# Reshaping a nanobody interface against a lipoyl-binding domain

The starting design was a nanobody (VHH) modelled against a lipoyl-binding domain-containing protein from Ferroplasmaceae, with its three binding loops (CDRs) and part of its framework resting on the target. All structures and binding effects described here were computed, and none was measured in an experiment.

Target sequence: MPSIWNFEELGKAVVTQWYVKEGDSVKEGDPVCQIMAAKVTVEVPSPVTGTVKKIMAEMNQEISPGDPLMDVE

Starting nanobody: EVQLVESGGGLVQPGGSLTLSCAASGFTFHILVDAWYRQAPGKKRELVAGINDRGDTDYMDSVKGRFTISRDNAKNSVYLQMNSLRAEDTAVYYCAAFDLPNRRANVYWGQGTLVTVSS

Backbone model:
Amino acid sequence: MPSIWNFEELGKAVVTQWYVKEGDSVKEGDPVCQIMAAKVTVEVPSPVTGTVKKIMAEMNQEISPGDPLMDVE
Amino acid sequence: EVQLVESGGGLVQPGGSLTLSCAASGFTFHILVDAWYRQAPGKKRELVAGINDRGDTDYMDSVKGRFTISRDNAKNSVYLQMNSLRAEDTAVYYCAAFDLPNRRANVYWGQGTLVTVSS
Repeated sequence: MPSIWNFEELGKAVVTQWYVKEGDSVKEGDPVCQIMAAKVTVEVPSPVTGTVKKIMAEMNQEISPGDPLMDVE
Repeated sequence: EVQLVESGGGLVQPGGSLTLSCAASGFTFHILVDAWYRQAPGKKRELVAGINDRGDTDYMDSVKGRFTISRDNAKNSVYLQMNSLRAEDTAVYYCAAFDLPNRRANVYWGQGTLVTVSS
């Protein structure tokens, strides 16, 4: 029996939408995804200009504190 | 080095008001989300209210219309104004901050402040 996905609102967040994919070019400040935490949503800006190398958090996947979201090179 | 410190808890009669404060220090990034949680004896910690960096708010149903979350960026502080308090609001209240996840999602917690609503 799998432990249920406890959508524990305590300290966890969910990526609700990705706006970019691997291989896309991004500029610093461009929104790359939307996350939901504590019942509110926010858009996450790219911290750098570059090319999206890897997306590590899947859409609708629960993310834990410290989990990586994506790499840009 | 990142610290959140709650204050403003205490004993209050039903129908009364309290303002909780959460002072943040040591943050190197803009905080995306601030929130208040509470935990009553014998119960699980539950979300009370959240506020994002644009000022959008949401609340648990039982506190809507009575509680207001707000943020003062100049003071790095988050507040919870609690009005029309009820015995059911008795709990330890915790603030939480979600920092800007330009590399990773991080959540920080305070140590809590006790609110007791009793006759």

Residues are numbered sequentially along each chain, without an antibody numbering scheme, and all edits refer to the binder.

In CDR1, Leu32 lay against target Val42, and Val33 against target Ala37, Val40 and Val42. In CDR2, Asn52 touched target Val40 and hydrogen-bonded to the backbone of target Thr41, while binder Asp58 met target Lys39. Framework residues Tyr37, Arg45 and Trp109 surrounded target Leu10, and framework Leu47 covered target Ala38 and Lys39.

In CDR3, Phe98 rested on target Gly11, Ala37 and Ala38, and Val107 on target Gly11 and Pro65. Binder Arg104 and Ala105 hydrogen-bonded to the backbone of the target's Gly66–Asp67 loop.

## 1. Gly50→Gln + Ile51→Pro

Gly50→Gln + Ile51→Pro was disfavored by the calculation relative to the start. Both original CDR2 residues had only grazed target Val40, and the mutant could not be placed reliably. Glutamine may have needed too much room, or proline may have distorted the backbone.

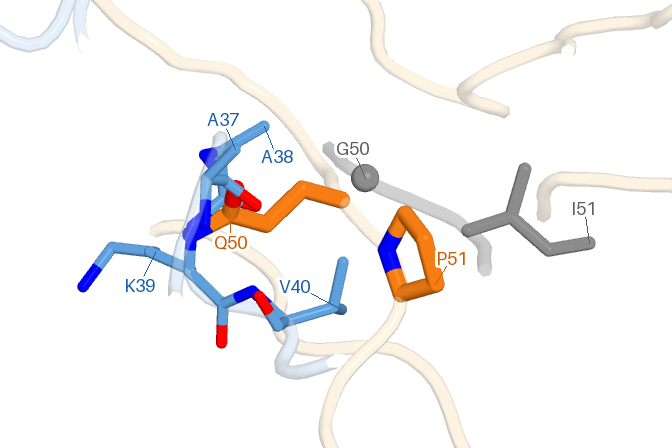
Gly50→Gln + Ile51→Pro overlaid on the earlier pose near target Ala37 to Val40, with old side chains gray, new ones orange and target residues blue. Only one of the repeated predictions is pictured each time, with dashes for its possible hydrogen bonds; the discussion ignores those that don't recur across predictions.

## 2. Leu32→Asn + Asn52→His

With Leu32→Asn + Asn52→His, the nanobody was less likely to bind, by the model. No dependable pose emerged. A polar amide may have suited target Val42 less than leucine did, or histidine may have disrupted the hydrogen bond to target Thr41.

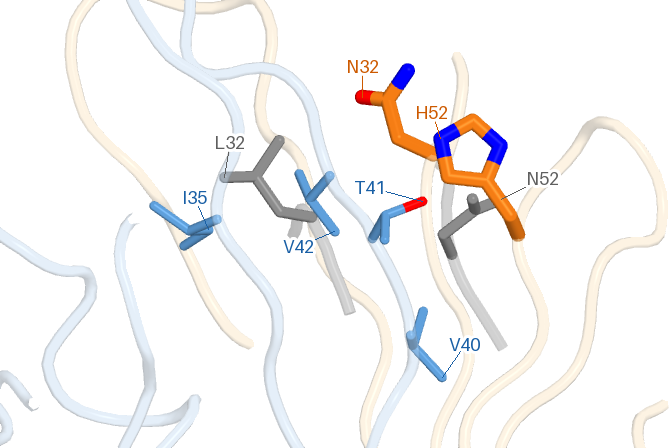
Leu32→Asn + Asn52→His beside target Ile35, Val40, Thr41 and Val42.

## 3. Ala35→Lys

Ala35→Lys was predicted to be harmful, so the start remained the best design so far. Alanine had just brushed target Ala38, and the mutant's placement was uncertain. A long, charged side chain probably fitted that space poorly.

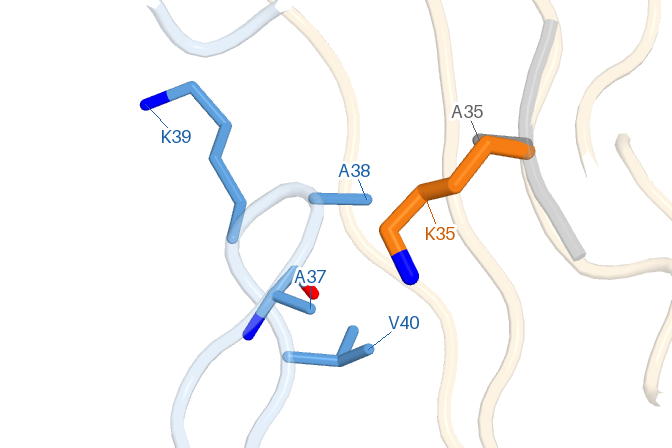
Ala35→Lys overlaid on the earlier pose near target Ala37 to Val40.

## 4. Ala105→Phe

The modelled interface improved greatly with Ala105→Phe, and this mutant became the best design so far. Alanine had offered only backbone hydrogen bonds to target Gly66 and Asp67. Phenylalanine kept them and spread across target Gly11, Lys12, Ala13, Ile63, Ser64 and Pro65, apparently burying surface that a methyl group could not reach. Binder Arg103 also gained contact with target Val48 and a hydrogen bond to the backbone of target Val72.

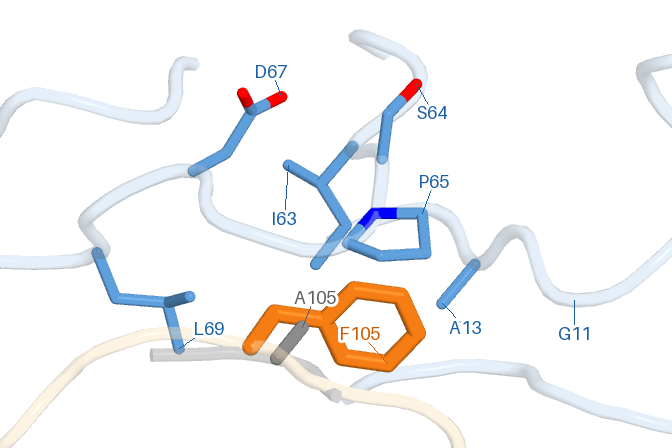
Ala105→Phe among target Gly11, Ala13, Ile63, Ser64 and Pro65.

## 5. Gly50→Tyr + Val107→Thr

Gly50→Tyr + Val107→Thr was predicted to destabilize the complex severely. Tyrosine pressed on target Val40, while the more polar threonine lost valine's hold on target Gly11 and Pro65. The nanobody shifted, gaining some contacts elsewhere but separating its Asn52 from target Val40 and Thr41. Either the added bulk or the lost nonpolar contact could have been responsible.

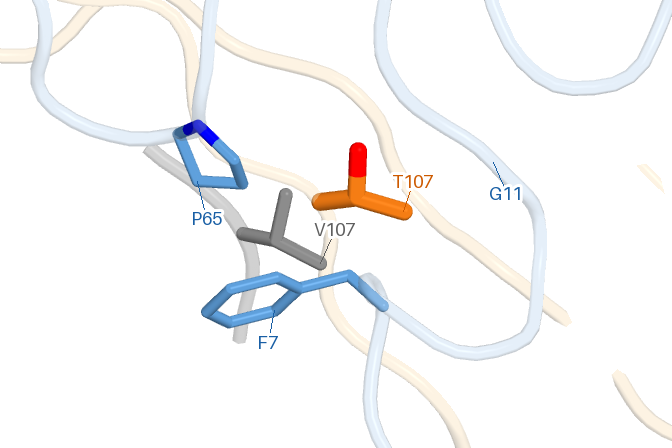
Val107→Thr near target Phe7, Gly11 and Pro65.

## 6. Phe105→Leu

Phe105→Leu was predicted to be harmless but offered no clear gain, so phenylalanine stayed. Leucine lost target Gly11 yet preserved the backbone hydrogen bonds and the rest of the patch, including target Ala13 and Ile63. This suggested that nonpolar reach mattered more than an aromatic ring.

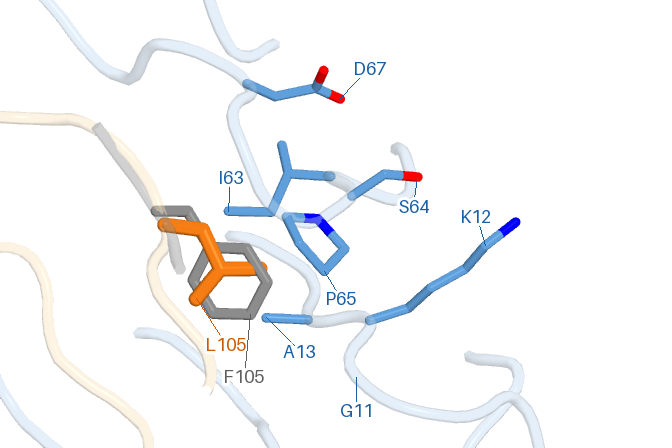
Phe105→Leu among target Gly11, Lys12, Ala13, Ile63 and Pro65.

## 7. Phe98→His

The calculation strongly disfavored Phe98→His. Phenylalanine had covered target Gly11, Ala37 and Ala38, whereas histidine gave no trustworthy pose. These small target residues have no polar side chains to partner an imidazole, so a larger hydrophobic ring probably suited them better.

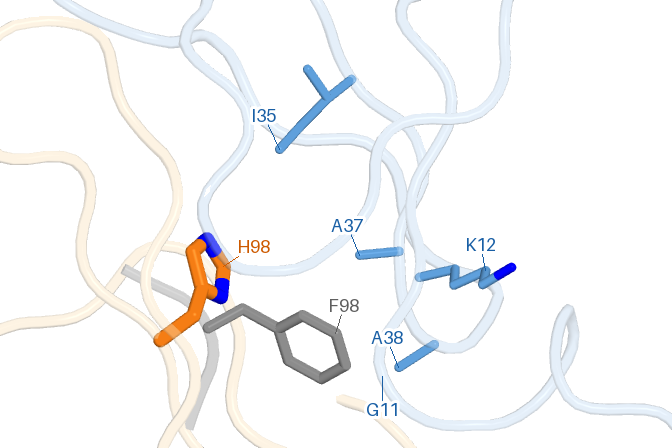
Phe98→His overlaid on the earlier pose near target Gly11, Ile35, Ala37 and Ala38.

## 8. Asp34→Met + Arg103→Gly

Asp34→Met + Arg103→Gly was predicted to be helpful, and both edits were carried forward. Binder position 34 had no lasting target contact before or after. Glycine kept the backbone hydrogen bond with target Leu69 but gave up arginine's contacts with target Pro47, Val48 and Val72. The contacts did not explain the gain, and neither edit could be credited alone.

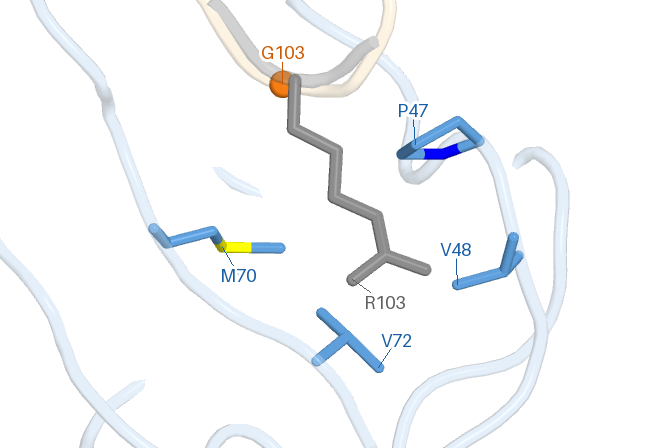
Arg103→Gly beside target Pro47, Val48, Met70 and Val72.

## 9. Phe105→Leu

On the updated design, Phe105→Leu again left the modelled interface about as favorable, and it was not kept. This time leucine lost target Lys12 as well as Gly11, while still touching target Ala13, Ile63, Ser64 and Pro65. Those retained residues looked like the more important part of the patch.

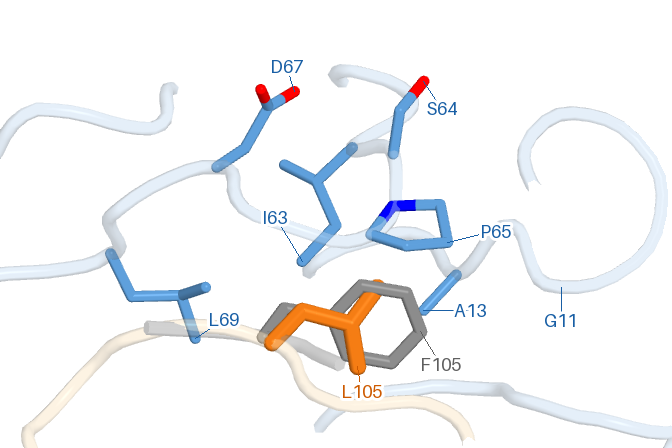
Phe105→Leu near target Gly11, Ala13, Ile63, Pro65 and Leu69.

## 10. Asn52→Phe

Asn52→Phe made the nanobody far less likely to bind, by the model. Asparagine had touched target Val40 and Val42 while hydrogen-bonding to the Thr41 backbone between them, and the mutant had no reliable pose. A phenyl ring cannot make that bond and may also have been too bulky, despite the nonpolar neighbors.

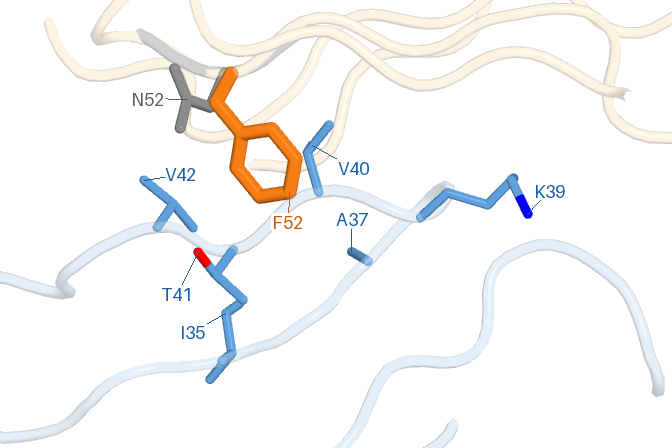
Asn52→Phe overlaid on the earlier pose near target Val40, Thr41 and Val42.

## 11. His30→Pro + Arg104→Ile

His30→Pro + Arg104→Ile was predicted to stabilize the complex and became the best design so far. Isoleucine stayed against target Pro68 and traded arginine's hydrogen bond to target Gly66 for packing on that residue. Binder position 30 made no persistent target contact in either form. A nonpolar side chain may have suited this target loop, or proline may have stiffened CDR1.

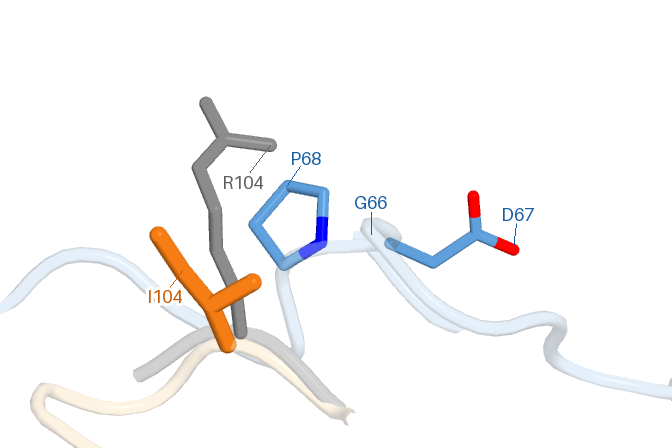
Arg104→Ile beside target Gly66, Asp67 and Pro68.

## 12. Asp56→Val

The calculation was indifferent to Asp56→Val, which was not retained. Both side chains only skimmed target Val40, so this CDR2 position was probably too peripheral for the lost charge to matter.

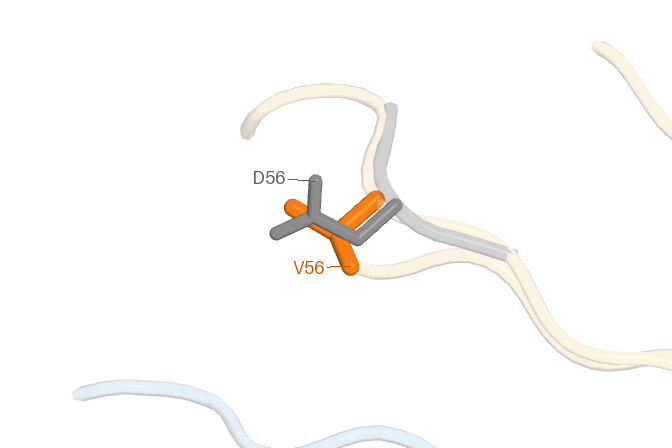
Asp56→Val, with no target residue near enough to be drawn.

## 13. Phe105→Ile

The modelled interface deteriorated sharply with Phe105→Ile. Isoleucine still touched target Ile63, Ser64 and Pro65, but lost target Gly11, Lys12 and Ala13 and the backbone hydrogen bond with target Asp67. Leucine, its isomer, had been tolerated, which pointed to shape. Isoleucine branches at the beta carbon, next to the backbone, and so may have crowded the loop while falling short of target Ala13.

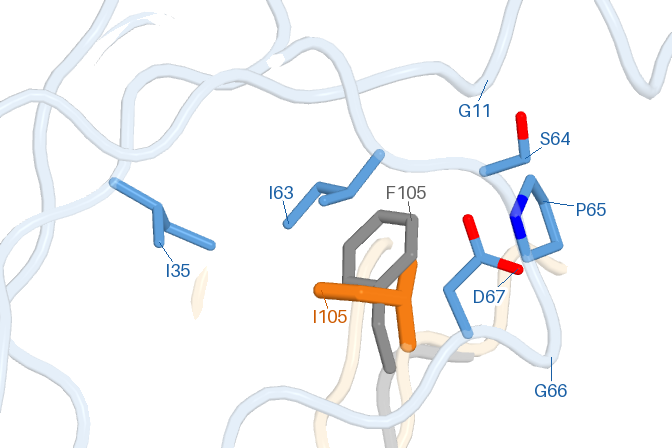
Phe105→Ile among target Gly11, Ile63, Pro65, Gly66 and Asp67.

## 14. Ile104→Leu + Asn106→Asp

Ile104→Leu + Asn106→Asp was predicted to be harmful. Leucine kept target Pro68 but lost target Gly66, and aspartate, like asparagine, made only glancing contact. The cost could have come from looser packing or from a new negative charge near the loop carrying target Asp67.

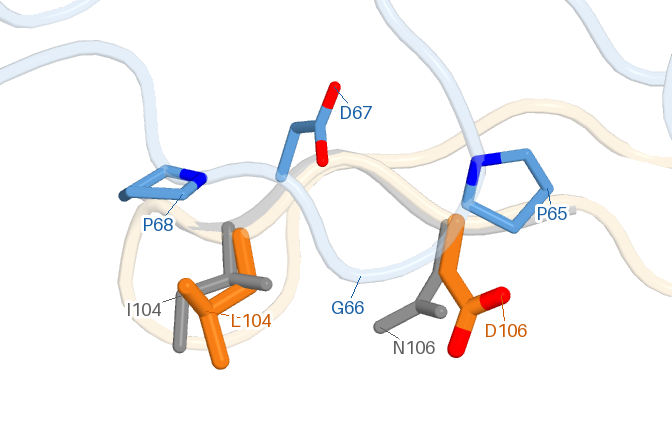
Ile104→Leu + Asn106→Asp along target Pro65 to Pro68.

## 15. Leu100→Val

Leu100→Val was favored by the calculation and carried forward. Valine touched target Val44 and Leu69, just as leucine had. Nearby, binder Phe105 gained target Ile35, while binder Ile104 lost target Pro68. The shorter side chain may have let CDR3 settle differently while still covering its nonpolar patch.

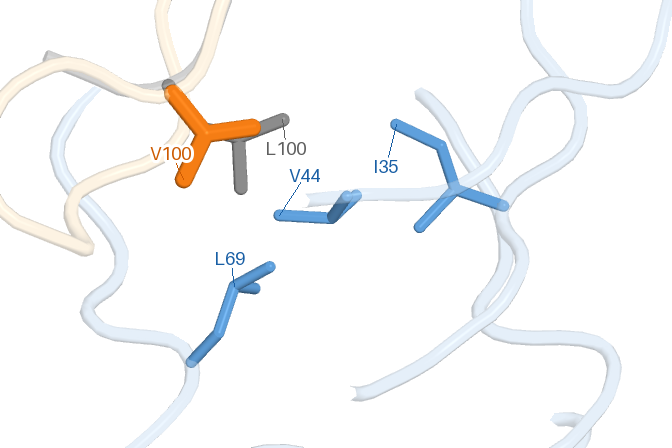
Leu100→Val near target Ile35, Val44 and Leu69.

## 16. Phe105→Thr

Phe105→Thr was predicted to destabilize the complex greatly. Threonine kept the existing backbone hydrogen bonds and added others to the backbone of target Ser64 and Asp67, but it packed only against target Ile63 and Leu69. The new polar bonds apparently could not repay the loss of broad nonpolar coverage.

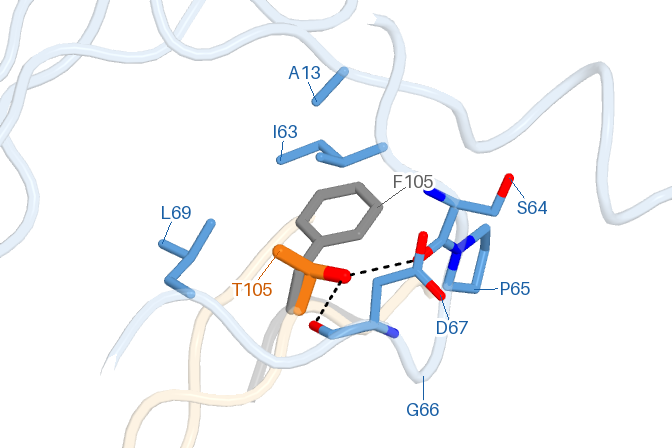
Phe105→Thr among target Ala13, Ile63, Ser64, Asp67 and Leu69.

## 17. Asn106→Thr

With Asn106→Thr, the nanobody was about as likely to bind, by the model, and asparagine stayed. Its faint contact with target Pro65 and Gly66 disappeared in the mutant, suggesting that this contact had contributed little.

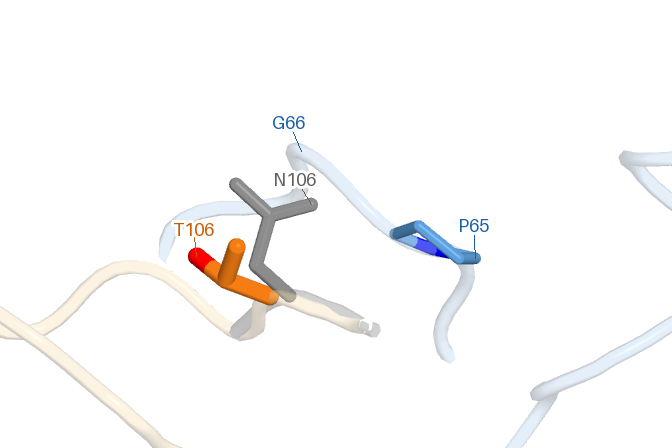
Asn106→Thr beside target Pro65 and Gly66.

## 18. Asp58→Glu + Phe105→Val

The modelled interface deteriorated with Asp58→Glu + Phe105→Val. The longer glutamate kept target Lys39 and also reached target Val40. Valine preserved the backbone hydrogen bonds but, like threonine, rested only on target Ile63 and Leu69. That shrunken footprint was a plausible cause, although neither edit was tested alone.

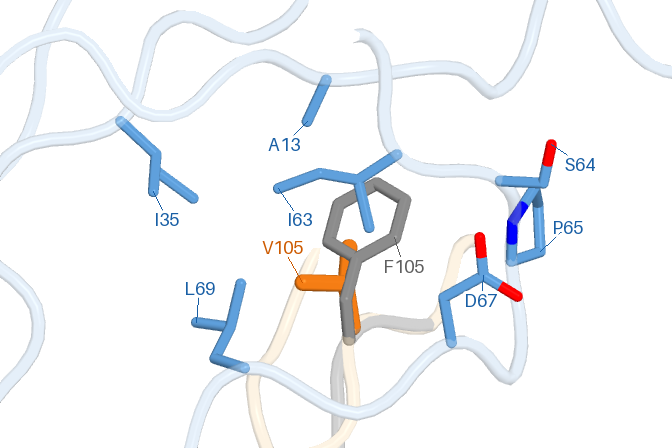
Phe105→Val near target Ala13, Ile35, Ile63 and Leu69.

## 19. Asn52→Leu + Phe105→Glu

Asn52→Leu + Phe105→Glu was heavily disfavored by the calculation. The mutant could not be positioned with confidence. Leucine's side chain could not replace the hydrogen bond to target Thr41, and glutamate brought a charge to the position that had covered target Ala13, Ile35 and Ile63. Both edits may have contributed.

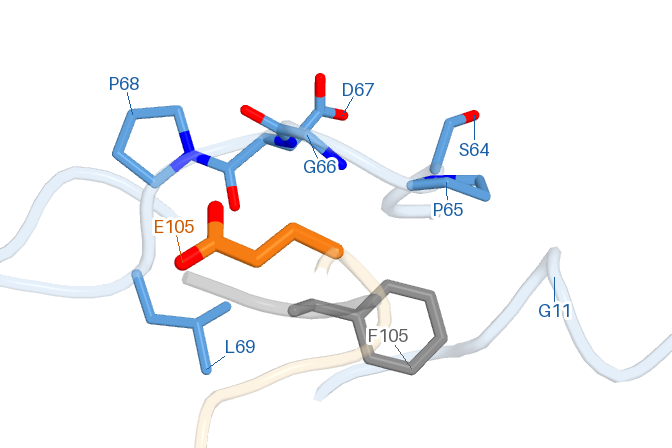
Phe105→Glu near target Gly11 and Ser64 to Leu69.

## The resulting design

Mutant 15 was the best overall, with a confidently modelled interface, and was predicted to be far more favorable than the start. It carried His30→Pro + Asp34→Met + Leu100→Val + Arg103→Gly + Arg104→Ile + Ala105→Phe.

Final nanobody: EVQLVESGGGLVQPGGSLTLSCAASGFTFPILVMAWYRQAPGKKRELVAGINDRGDTDYMDSVKGRFTISRDNAKNSVYLQMNSLRAEDTAVYYCAAFDVPNGIFNVYWGQGTLVTVSS

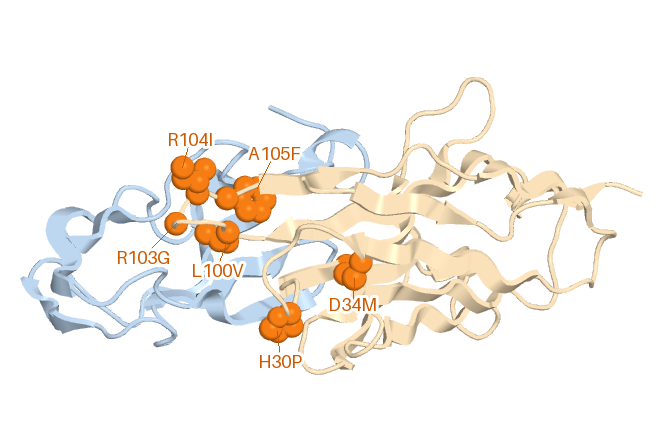
The whole final complex, with the target pale blue, the binder pale orange and side chains that differ from the start as orange spheres.

## What this target wants from a binder

Above all, the predictions favored phenylalanine or leucine at binder position 105, spanning target Ala13 and Ile63 to Pro65 while the backbone paired with target Gly66 and Asp67. They also preferred phenylalanine to histidine at binder position 98, over target Gly11, Ala37 and Ala38, and valine to leucine at binder position 100, against target Val44 and Leu69. In CDR2, they favored the small, polar Asn52, which hydrogen-bonded to the target strand at Thr41.

The favored design kept nonpolar binder Leu32, Val33 and Val107 on the target, along with the framework cluster around target Leu10. Binder Met34 with Gly103, and Pro30 with Ile104, were supported only as pairs. Binder positions 56 and 106 accepted valine and threonine, respectively, with little predicted effect.

The predictions argued against small or beta-branched side chains at binder position 105, even when they added hydrogen bonds, and against lysine at binder position 35 or phenylalanine at 52. Larger residues in place of binder Gly50 and a charge at 105 also looked best avoided, though that evidence came only from combined edits.